# Mutating a minibinder at the surface of RsfS

Our starting design is a helical minibinder of 82 residues, modelled against the ribosomal silencing factor RsfS from a Deltaproteobacteria bacterium.

Target: MDSRERAFLIGQLAEEKKASKVTVLDLAGLTDIADFFVIADGASERQVRTIAETVELEMKNRGVRPVSVEGMDEGRWVIIDYGDVIAHVFLEPLRELYDLESLWIEAKRYNPEGENKI

Starting design: MSEESEEEYEKLSEEPKENIPAYFRELGRKFEKENAGEKDRKAKRQKFLKLMESEQNRIEAILESGNVDELKKLLEELEEEQ

In silico complex, binder last:
């Protein structure tokens, strides 16, 4: 499974758990930190944890383990580092407060089904 | 009480909080500039994520304290370093 396939799979899993505004950012040509970010939000700390835990479990069932997971206990900004793909699950107000997506304003953005959102 | 502190925080000027996205954008730009030569992708990625985490914690502490002046100083410090 390549990094693009992982990114869209992660996005689909988050969407299935009712994460909001699930966005796949293609970082190619803009940074080498990662190939993709997957960004989503939940309405509560519990929902954020549920989304993130489901992603982690389903990816593990497919043989994909994260390098690290940060923020899971708090459920405010969970970061799941899969190497080439980094998943970010925010509590909804914090997604807007930090506006992480604007670090790469020129990045191509997709919904989990692969449609270009810009 | 903590609830009273939260209401006081919500009544603080919105202008400094509107600059938090700008702060993160500047932080990201500075990171890319300072780390452009790093060839170890894993090291660079982990450094970036650690930076984001530490700055999130710093900002949350400032916001919980309700110290608008400290937030303005944070934003000014980043601009000065540019």
């Amino acid at each position: 499974m390549d990094s693009r396939e992982r990114a869209f799979l992660i996005g689909q899993l988050a969407e299935e758990k009712k994460a909001s505004k699930v966005t796949v950012l293609d970082l190619a040509g803009l940074t080498d930190i990662a190939d993709f970010f997957v960004i989503a939000d939940g309405a509560s700390e519990r929902q954020v944890r549920t989304i993130a835990e489901t992603v982690e479990l389903e990816m593990k069932n497919r043989g994909v383990r994260p390098v690290s997971v940060e923020g899971m206990d708090e459920g405010r900004w969970v970061i799941i580092d899969y190497g080439d793909v980094i998943a970010h699950v925010f509590l909804e107000p914090l997604r807007e407060l930090y506006d992480l997506e604007s670090l790469w304003i020129e990045a191509k953005r997709y919904n989990p089904e692969g449609e270009n959102k810009i | 009480m903590s609830e009273e502190s939260e209401e006081e925080y919500e009544k603080l000027s919105e202008e400094p909080k509107e600059n938090i996205p700008a702060y993160f954008r500047e932080l990201g730009r500075k990171f890319e500039k300072e780390n452009a030569g790093e060839k170890d992708r894993k090291a660079k990625r982990q450094k970036f994520l650690k930076l984001m985490e530490s700055e999130q914690n710093r900002i949350e502490a400032i916001l919980e304290s309700g110290n608008v002046d400290e937030l303005k100083k944070l934003l000014e410090e980043l601009e000065e370093e540019q």

The binder lays its second and third helices against RsfS. From helix 2, I20, P21 and F24 cover the target's W77, L97 and Y98, while R25 pairs with target D99. From helix 3, F48 and L49 meet hydrophobic patches around target I33 and I79, and R41, K44 and R45 form salt bridges with target D35, D32 and D81, respectively.

All structures and binding effects here are computed, not measured, and may be mistaken. Each candidate mutates the running best and is compared with it.

## 1. I20Y/R45S

With I20Y/R45S, predicted affinity falls sharply. Binder I20 normally rests on target L97 and Y98, while R45 lies across target I33 and I86 and pairs with D81. Tyrosine adds bulk, and serine gives up both reach and charge. The variant cannot be placed reliably, and either mutation could be responsible.

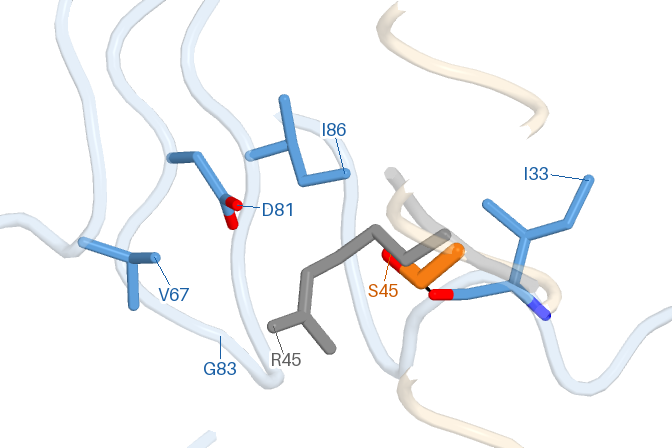
R45S near target I33, D81 and I86, with the old side chain gray, the new one orange and target residues blue. The close-ups each come from a single predicted structure, whose polar contacts are dashed; a bond that most other predictions lack is treated as absent in the text.

## 2. F48I/E60L

F48I/E60L is predicted to bind much worse. On helix 3, the ring of F48 covers target I33, L103 and W104, and E60 pairs with target R76. Isoleucine offers less surface and leucine has no charge, so both contacts may suffer, though the model settles on no clear arrangement.

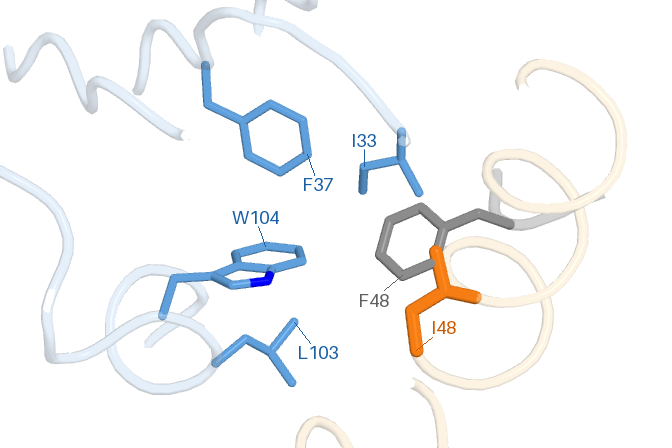
F48I beside target I33, F37, L103 and W104.

## 3. F24H/E60T

The calculation disfavors F24H/E60T. Binder F24 touches both W77 and Y98 of the target, whereas histidine keeps only Y98, hydrogen bonding to its backbone. T60 trades the salt bridge with target R76 for a hydrogen bond to Y98. Apparently the new polar contacts do not repay the lost aromatic packing and ion pair.

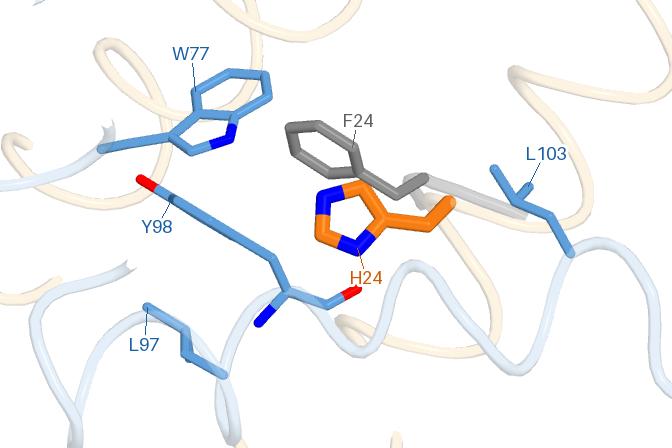
F24H with target W77, L97, Y98 and L103.

## 4. K17G/P21F

K17G/P21F brings a predicted loss. In helix 2, K17 only grazes target L97, while P21 sits against target L97 and D99. Glycine may loosen the helix, or phenylalanine may crowd the target; without a trustworthy pose, we cannot tell.

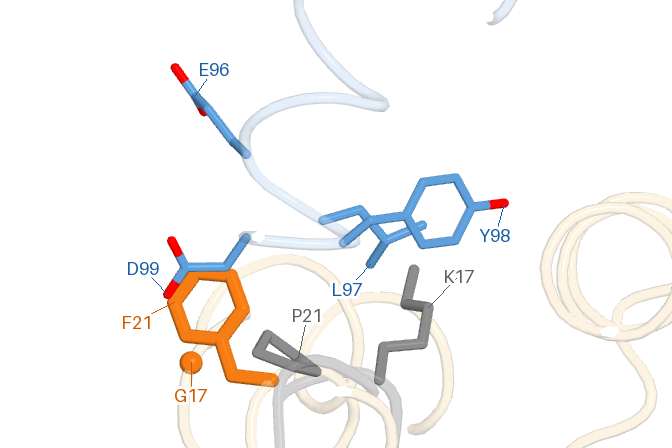
P21F and K17G near target E96, L97, Y98 and D99.

## 5. R41I/L63E

Under R41I/L63E, the modelled interaction gets weaker. Binder R41 hydrogen bonds to the backbone of target D32 and pairs with D35; isoleucine merely leans on D32, a poor match for an acidic loop. E63 gives up leucine's faint contact with target L97. Binder F24 and K44 also slip off target W77 and I33, respectively.

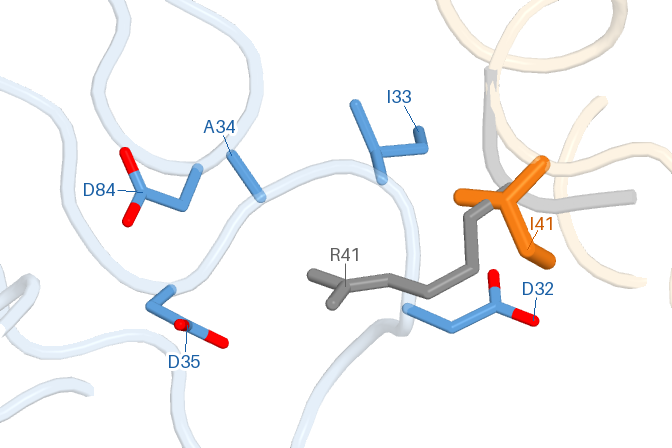
R41I beside target D32, I33, D35 and D84.

## 6. E32D

The single mutation E32D lowers predicted affinity. The binder's glutamate hydrogen bonds to target T31, but aspartate, one carbon shorter, only brushes T31, I33 and W104. Binder F24, K44 and F48 each lose some packing, despite a new salt bridge from binder E64 to target R76. Since the charge is unchanged, reach seems to matter here.

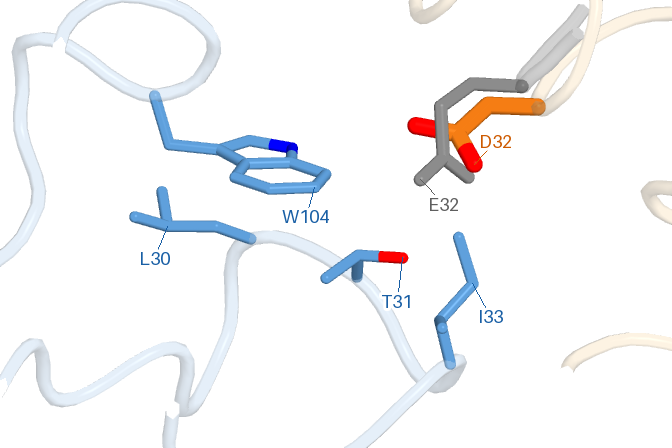
Binder mutation E32D near target T31, I33 and W104.

## 7. E10L

E10L leaves predicted affinity essentially unchanged. Neither glutamate nor leucine at this helix 1 position makes lasting contact with RsfS, so the added hydrophobic surface has no target partner. We keep the starting design.

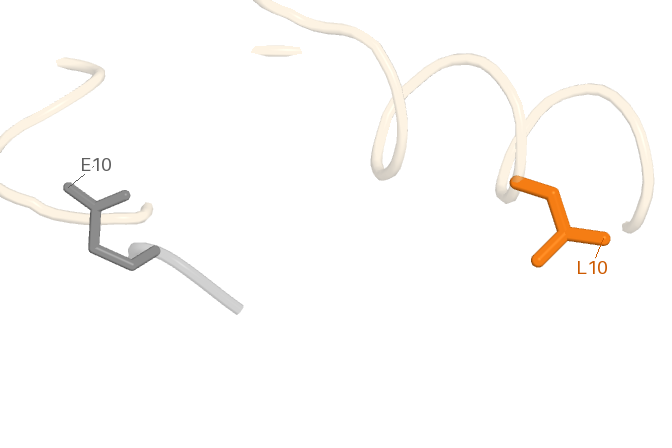
E10L, with the old binder laid onto the new pose and no target residue close enough to draw.

## 8. P21L/R41N

P21L/R41N is disfavored by the calculation. Leucine enlarges the binder residue facing target L97 and D99, and asparagine lacks the length and charge with which R41 reaches target D35. Either could hurt, and the variant's position on RsfS remains uncertain.

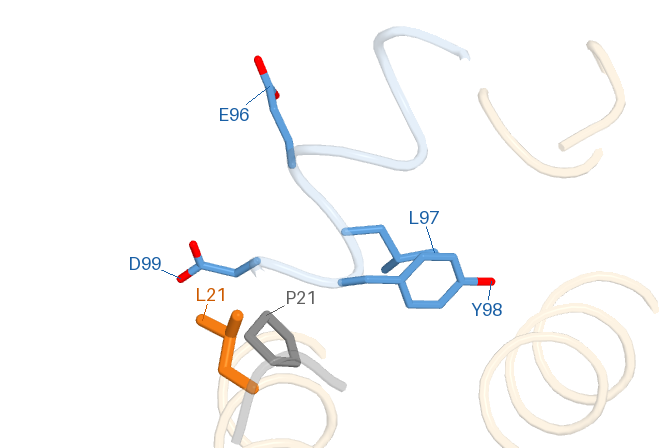
P21L near target E96, L97, Y98 and D99.

## 9. R45W/I59L

For R45W/I59L, the calculation finds no clear gain or loss. Binder W45 gives up the salt bridge to target D81 but covers target I33, I79 and I86. L59 leaves target Y98 and just skims L97. The pose shifts, with binder F24 moving from target W77 to L103. Broad hydrophobic packing may compensate for the missing charge, but the pair is not carried forward.

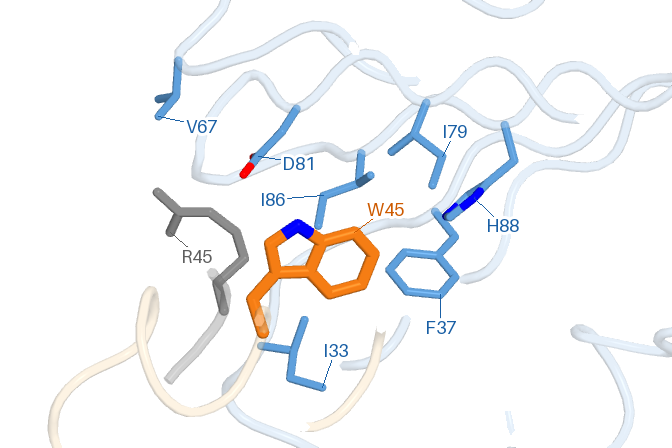
R45W among target I33, I79, D81 and I86.

## 10. R25K/L49K

R25K/L49K is predicted to bind worse. Binder K25 still touches target S102, but loses arginine's hydrogen bond there, its salt bridge to D99 and its packing on L103. K49 touches target E70 and I79, abandoning leucine's contacts with D81 and I86. Binder F24 also leaves target W77. Lysine seems an incomplete substitute at one or both sites.

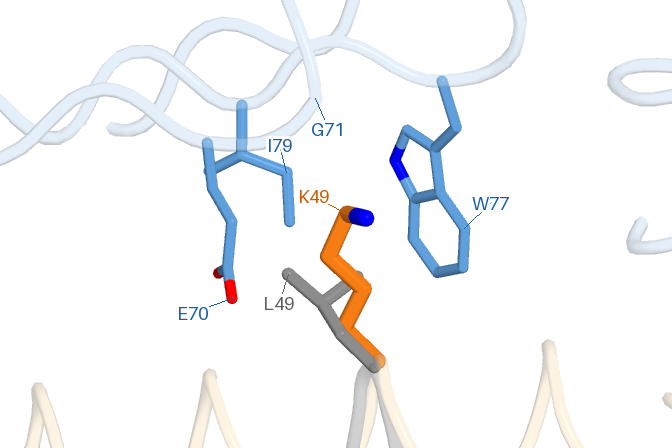
L49K near target E70, W77 and I79, with the old binder laid onto the new pose.

## 11. R45E/F48I

R45E/F48I produces a large predicted loss. Binder position 45 now brings a negative charge to the site facing target D81, while position 48 loses the ring that covers target I33, L103 and W104. Repulsion and poorer packing are both plausible, but no dependable complex emerges to show them.

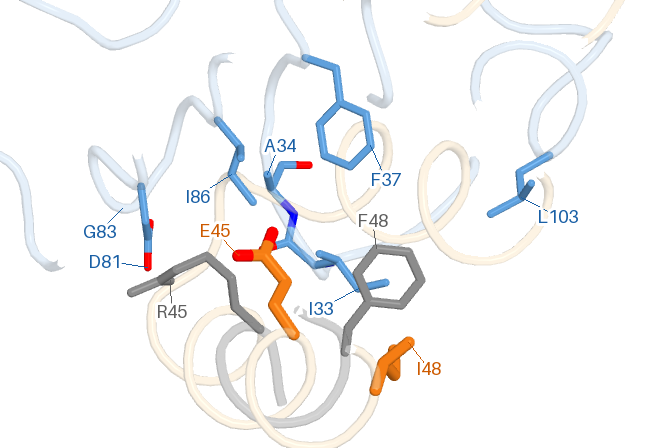
R45E and F48I near target I33, D81 and L103, with the variant laid onto the earlier design's pose.

## 12. Q46T/F48K

The modelled interaction gets far weaker with Q46T/F48K. Binder Q46 scarcely reaches target V67, whereas F48 occupies a hydrophobic patch where lysine's charge would be costly to bury. That makes F48K the likelier cause, although the mutations come together and the binding geometry is unresolved.

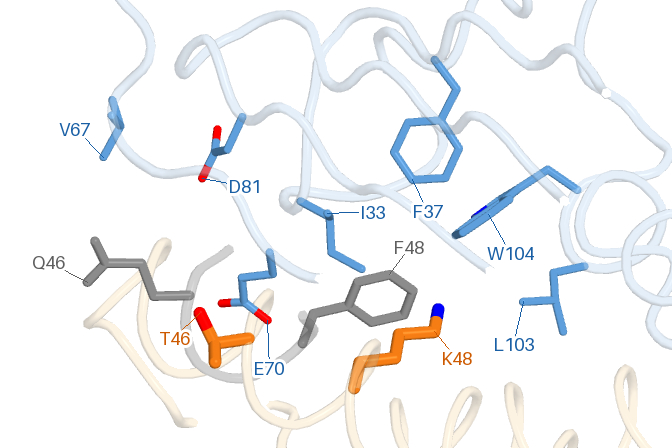
F48K and Q46T with target I33, V67, L103 and W104.

## 13. E55G/R58K

With E55G/R58K, predicted affinity rises. Neither helix 3 position holds a steady contact with RsfS before or after, and binder I59 actually loses its packing on target Y98. The contacts do not explain this result. Both mutations enter the running best.

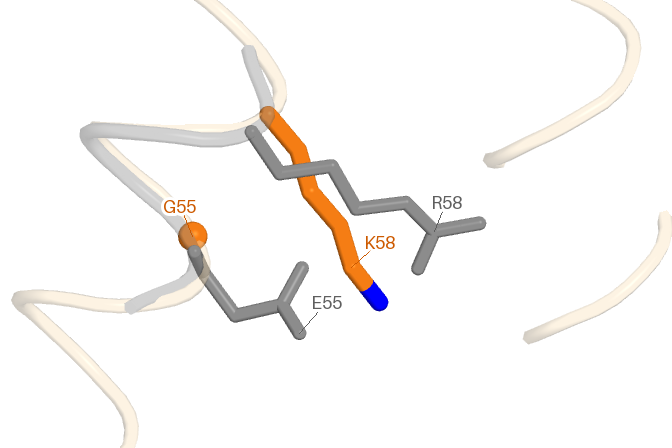
E55G and R58K, with no target residue close enough to draw.

## 14. R41E/R45Q

The calculation strongly disfavors R41E/R45Q. These binder arginines pair with target D35 and D81. Glutamate reverses one charge and glutamine removes the other, which probably suits this acidic surface poorly. The model offers no convincing placement for the variant.

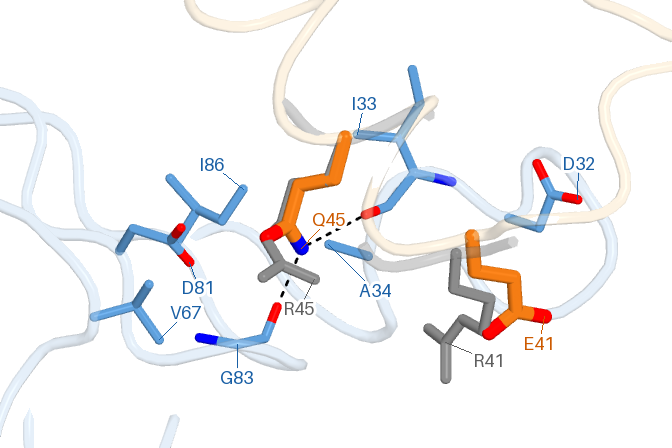
R45Q and R41E near target D32, I33, D81 and I86.

## 15. E53K

E53K yields a predicted gain. The binder's glutamate sits near target E70, like charge against like. Lysine removes that pairing, hydrogen bonds to the backbone of target W77 and packs on I79; binder K44 also gains packing on target D32. Relieved repulsion and new contacts probably both contribute, and E53K joins the running best.

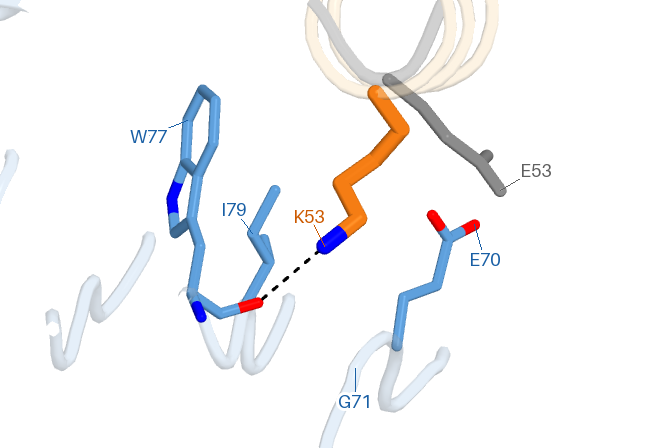
E53K beside target E70, W77 and I79.

## 16. R45H

R45H alone is predicted to bind far worse. Histidine still touches target I33, G83 and I86, but the salt bridge to D81 becomes a hydrogen bond, and binder P21 loses target D99. Taking candidate 9 into account, we can infer that histidine supplies neither arginine's charge nor tryptophan's broad surface.

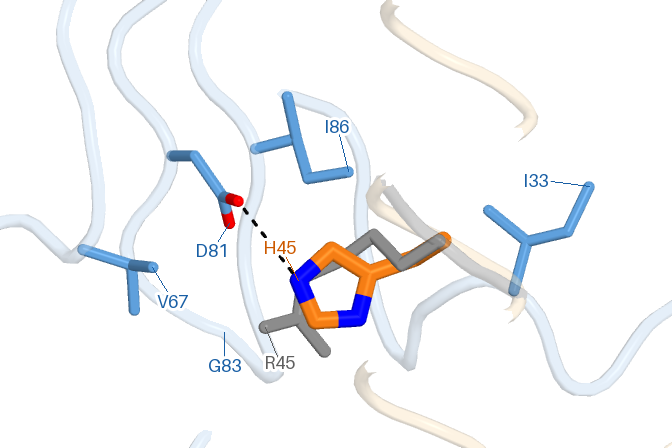
R45H with target I33, D81, G83 and I86.

## 17. M52W

Predicted affinity falls steeply with M52W. Binder M52 rests on target W77, and tryptophan extends that contact to L100 and L103. Yet binder P21 loses target L97, F48 loses target F37, and K53 loses target I79. The rigid ring seems to win its own contacts by displacing the rest of the interface.

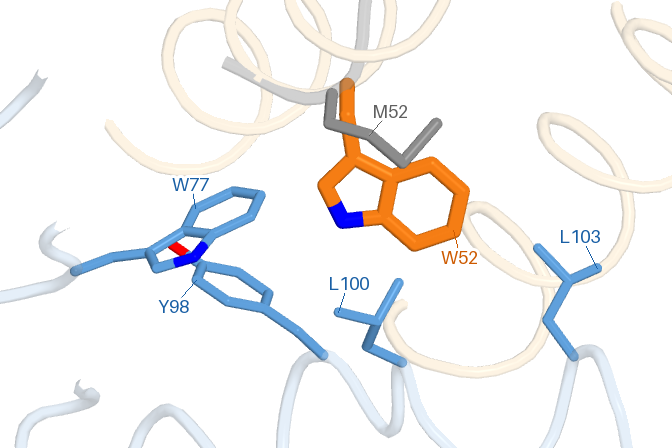
M52W among target W77, Y98, L100 and L103.

## 18. P21S/Q56E

P21S/Q56E is favored by the calculation and becomes the running best. Binder S21 touches target L97, Y98 and D99 only lightly, while E56 keeps glutamine's packing on target W77 and Y98. Binder R25 loses packing on target S102, but helix 1 now engages, with E6 on target P93 and Y9 on P93 and L94. That added surface may explain the predicted gain, though neither mutation can be credited alone.

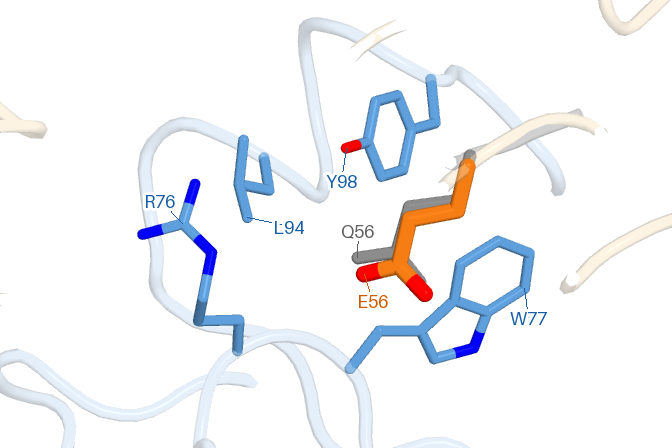
Q56E near target R76, W77, L94 and Y98.

## What RsfS asks of a binder

The best design overall carries P21S/E53K/E55G/Q56E/R58K. It is predicted to bind far better than the start, with a confidently modelled interface.

Final design: MSEESEEEYEKLSEEPKENISAYFRELGRKFEKENAGEKDRKAKRQKFLKLMKSGENKIEAILESGNVDELKKLLEELEEEQ

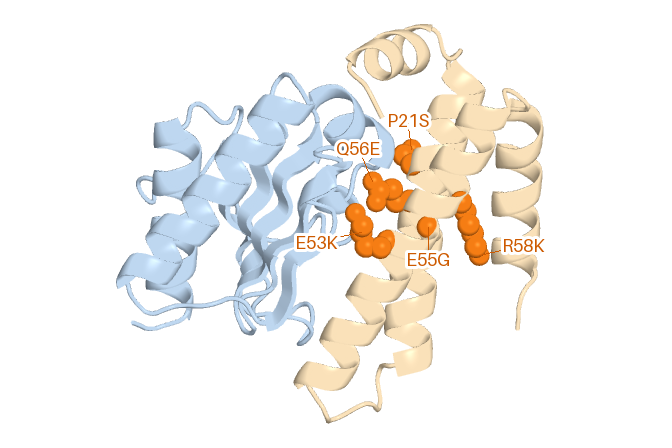
The final complex, with the target pale blue, the binder pale orange and side chains that differ from the start as orange spheres.

The predictions favor hydrophobic packing bordered by long, charged side chains. They support keeping binder F48 on target I33, F37, L103 and W104, binder F24 on target W77 and Y98, and the aliphatic I20 and L49 alongside, though these were only mutated in pairs. Position 52 does better with flexible methionine than with tryptophan, and position 21 appears to prefer something small.

Around this core, the calculation favors binder arginines at 25, 41 and 45, facing target D99, D35 and D81. At 45, histidine is costly, while tryptophan is tolerated together with I59L and a shifted pose. Binder position 53 prefers lysine near target E70, and position 32 prefers glutamate's reach to target T31. Binder E60 keeps its salt bridge to target R76, and helix 1 adds packing around target P93.

What the predictions discourage is negative charge facing the target's aspartates or E70, shortened side chains that miss their partners, and bulk that gains one contact at the expense of its neighbors.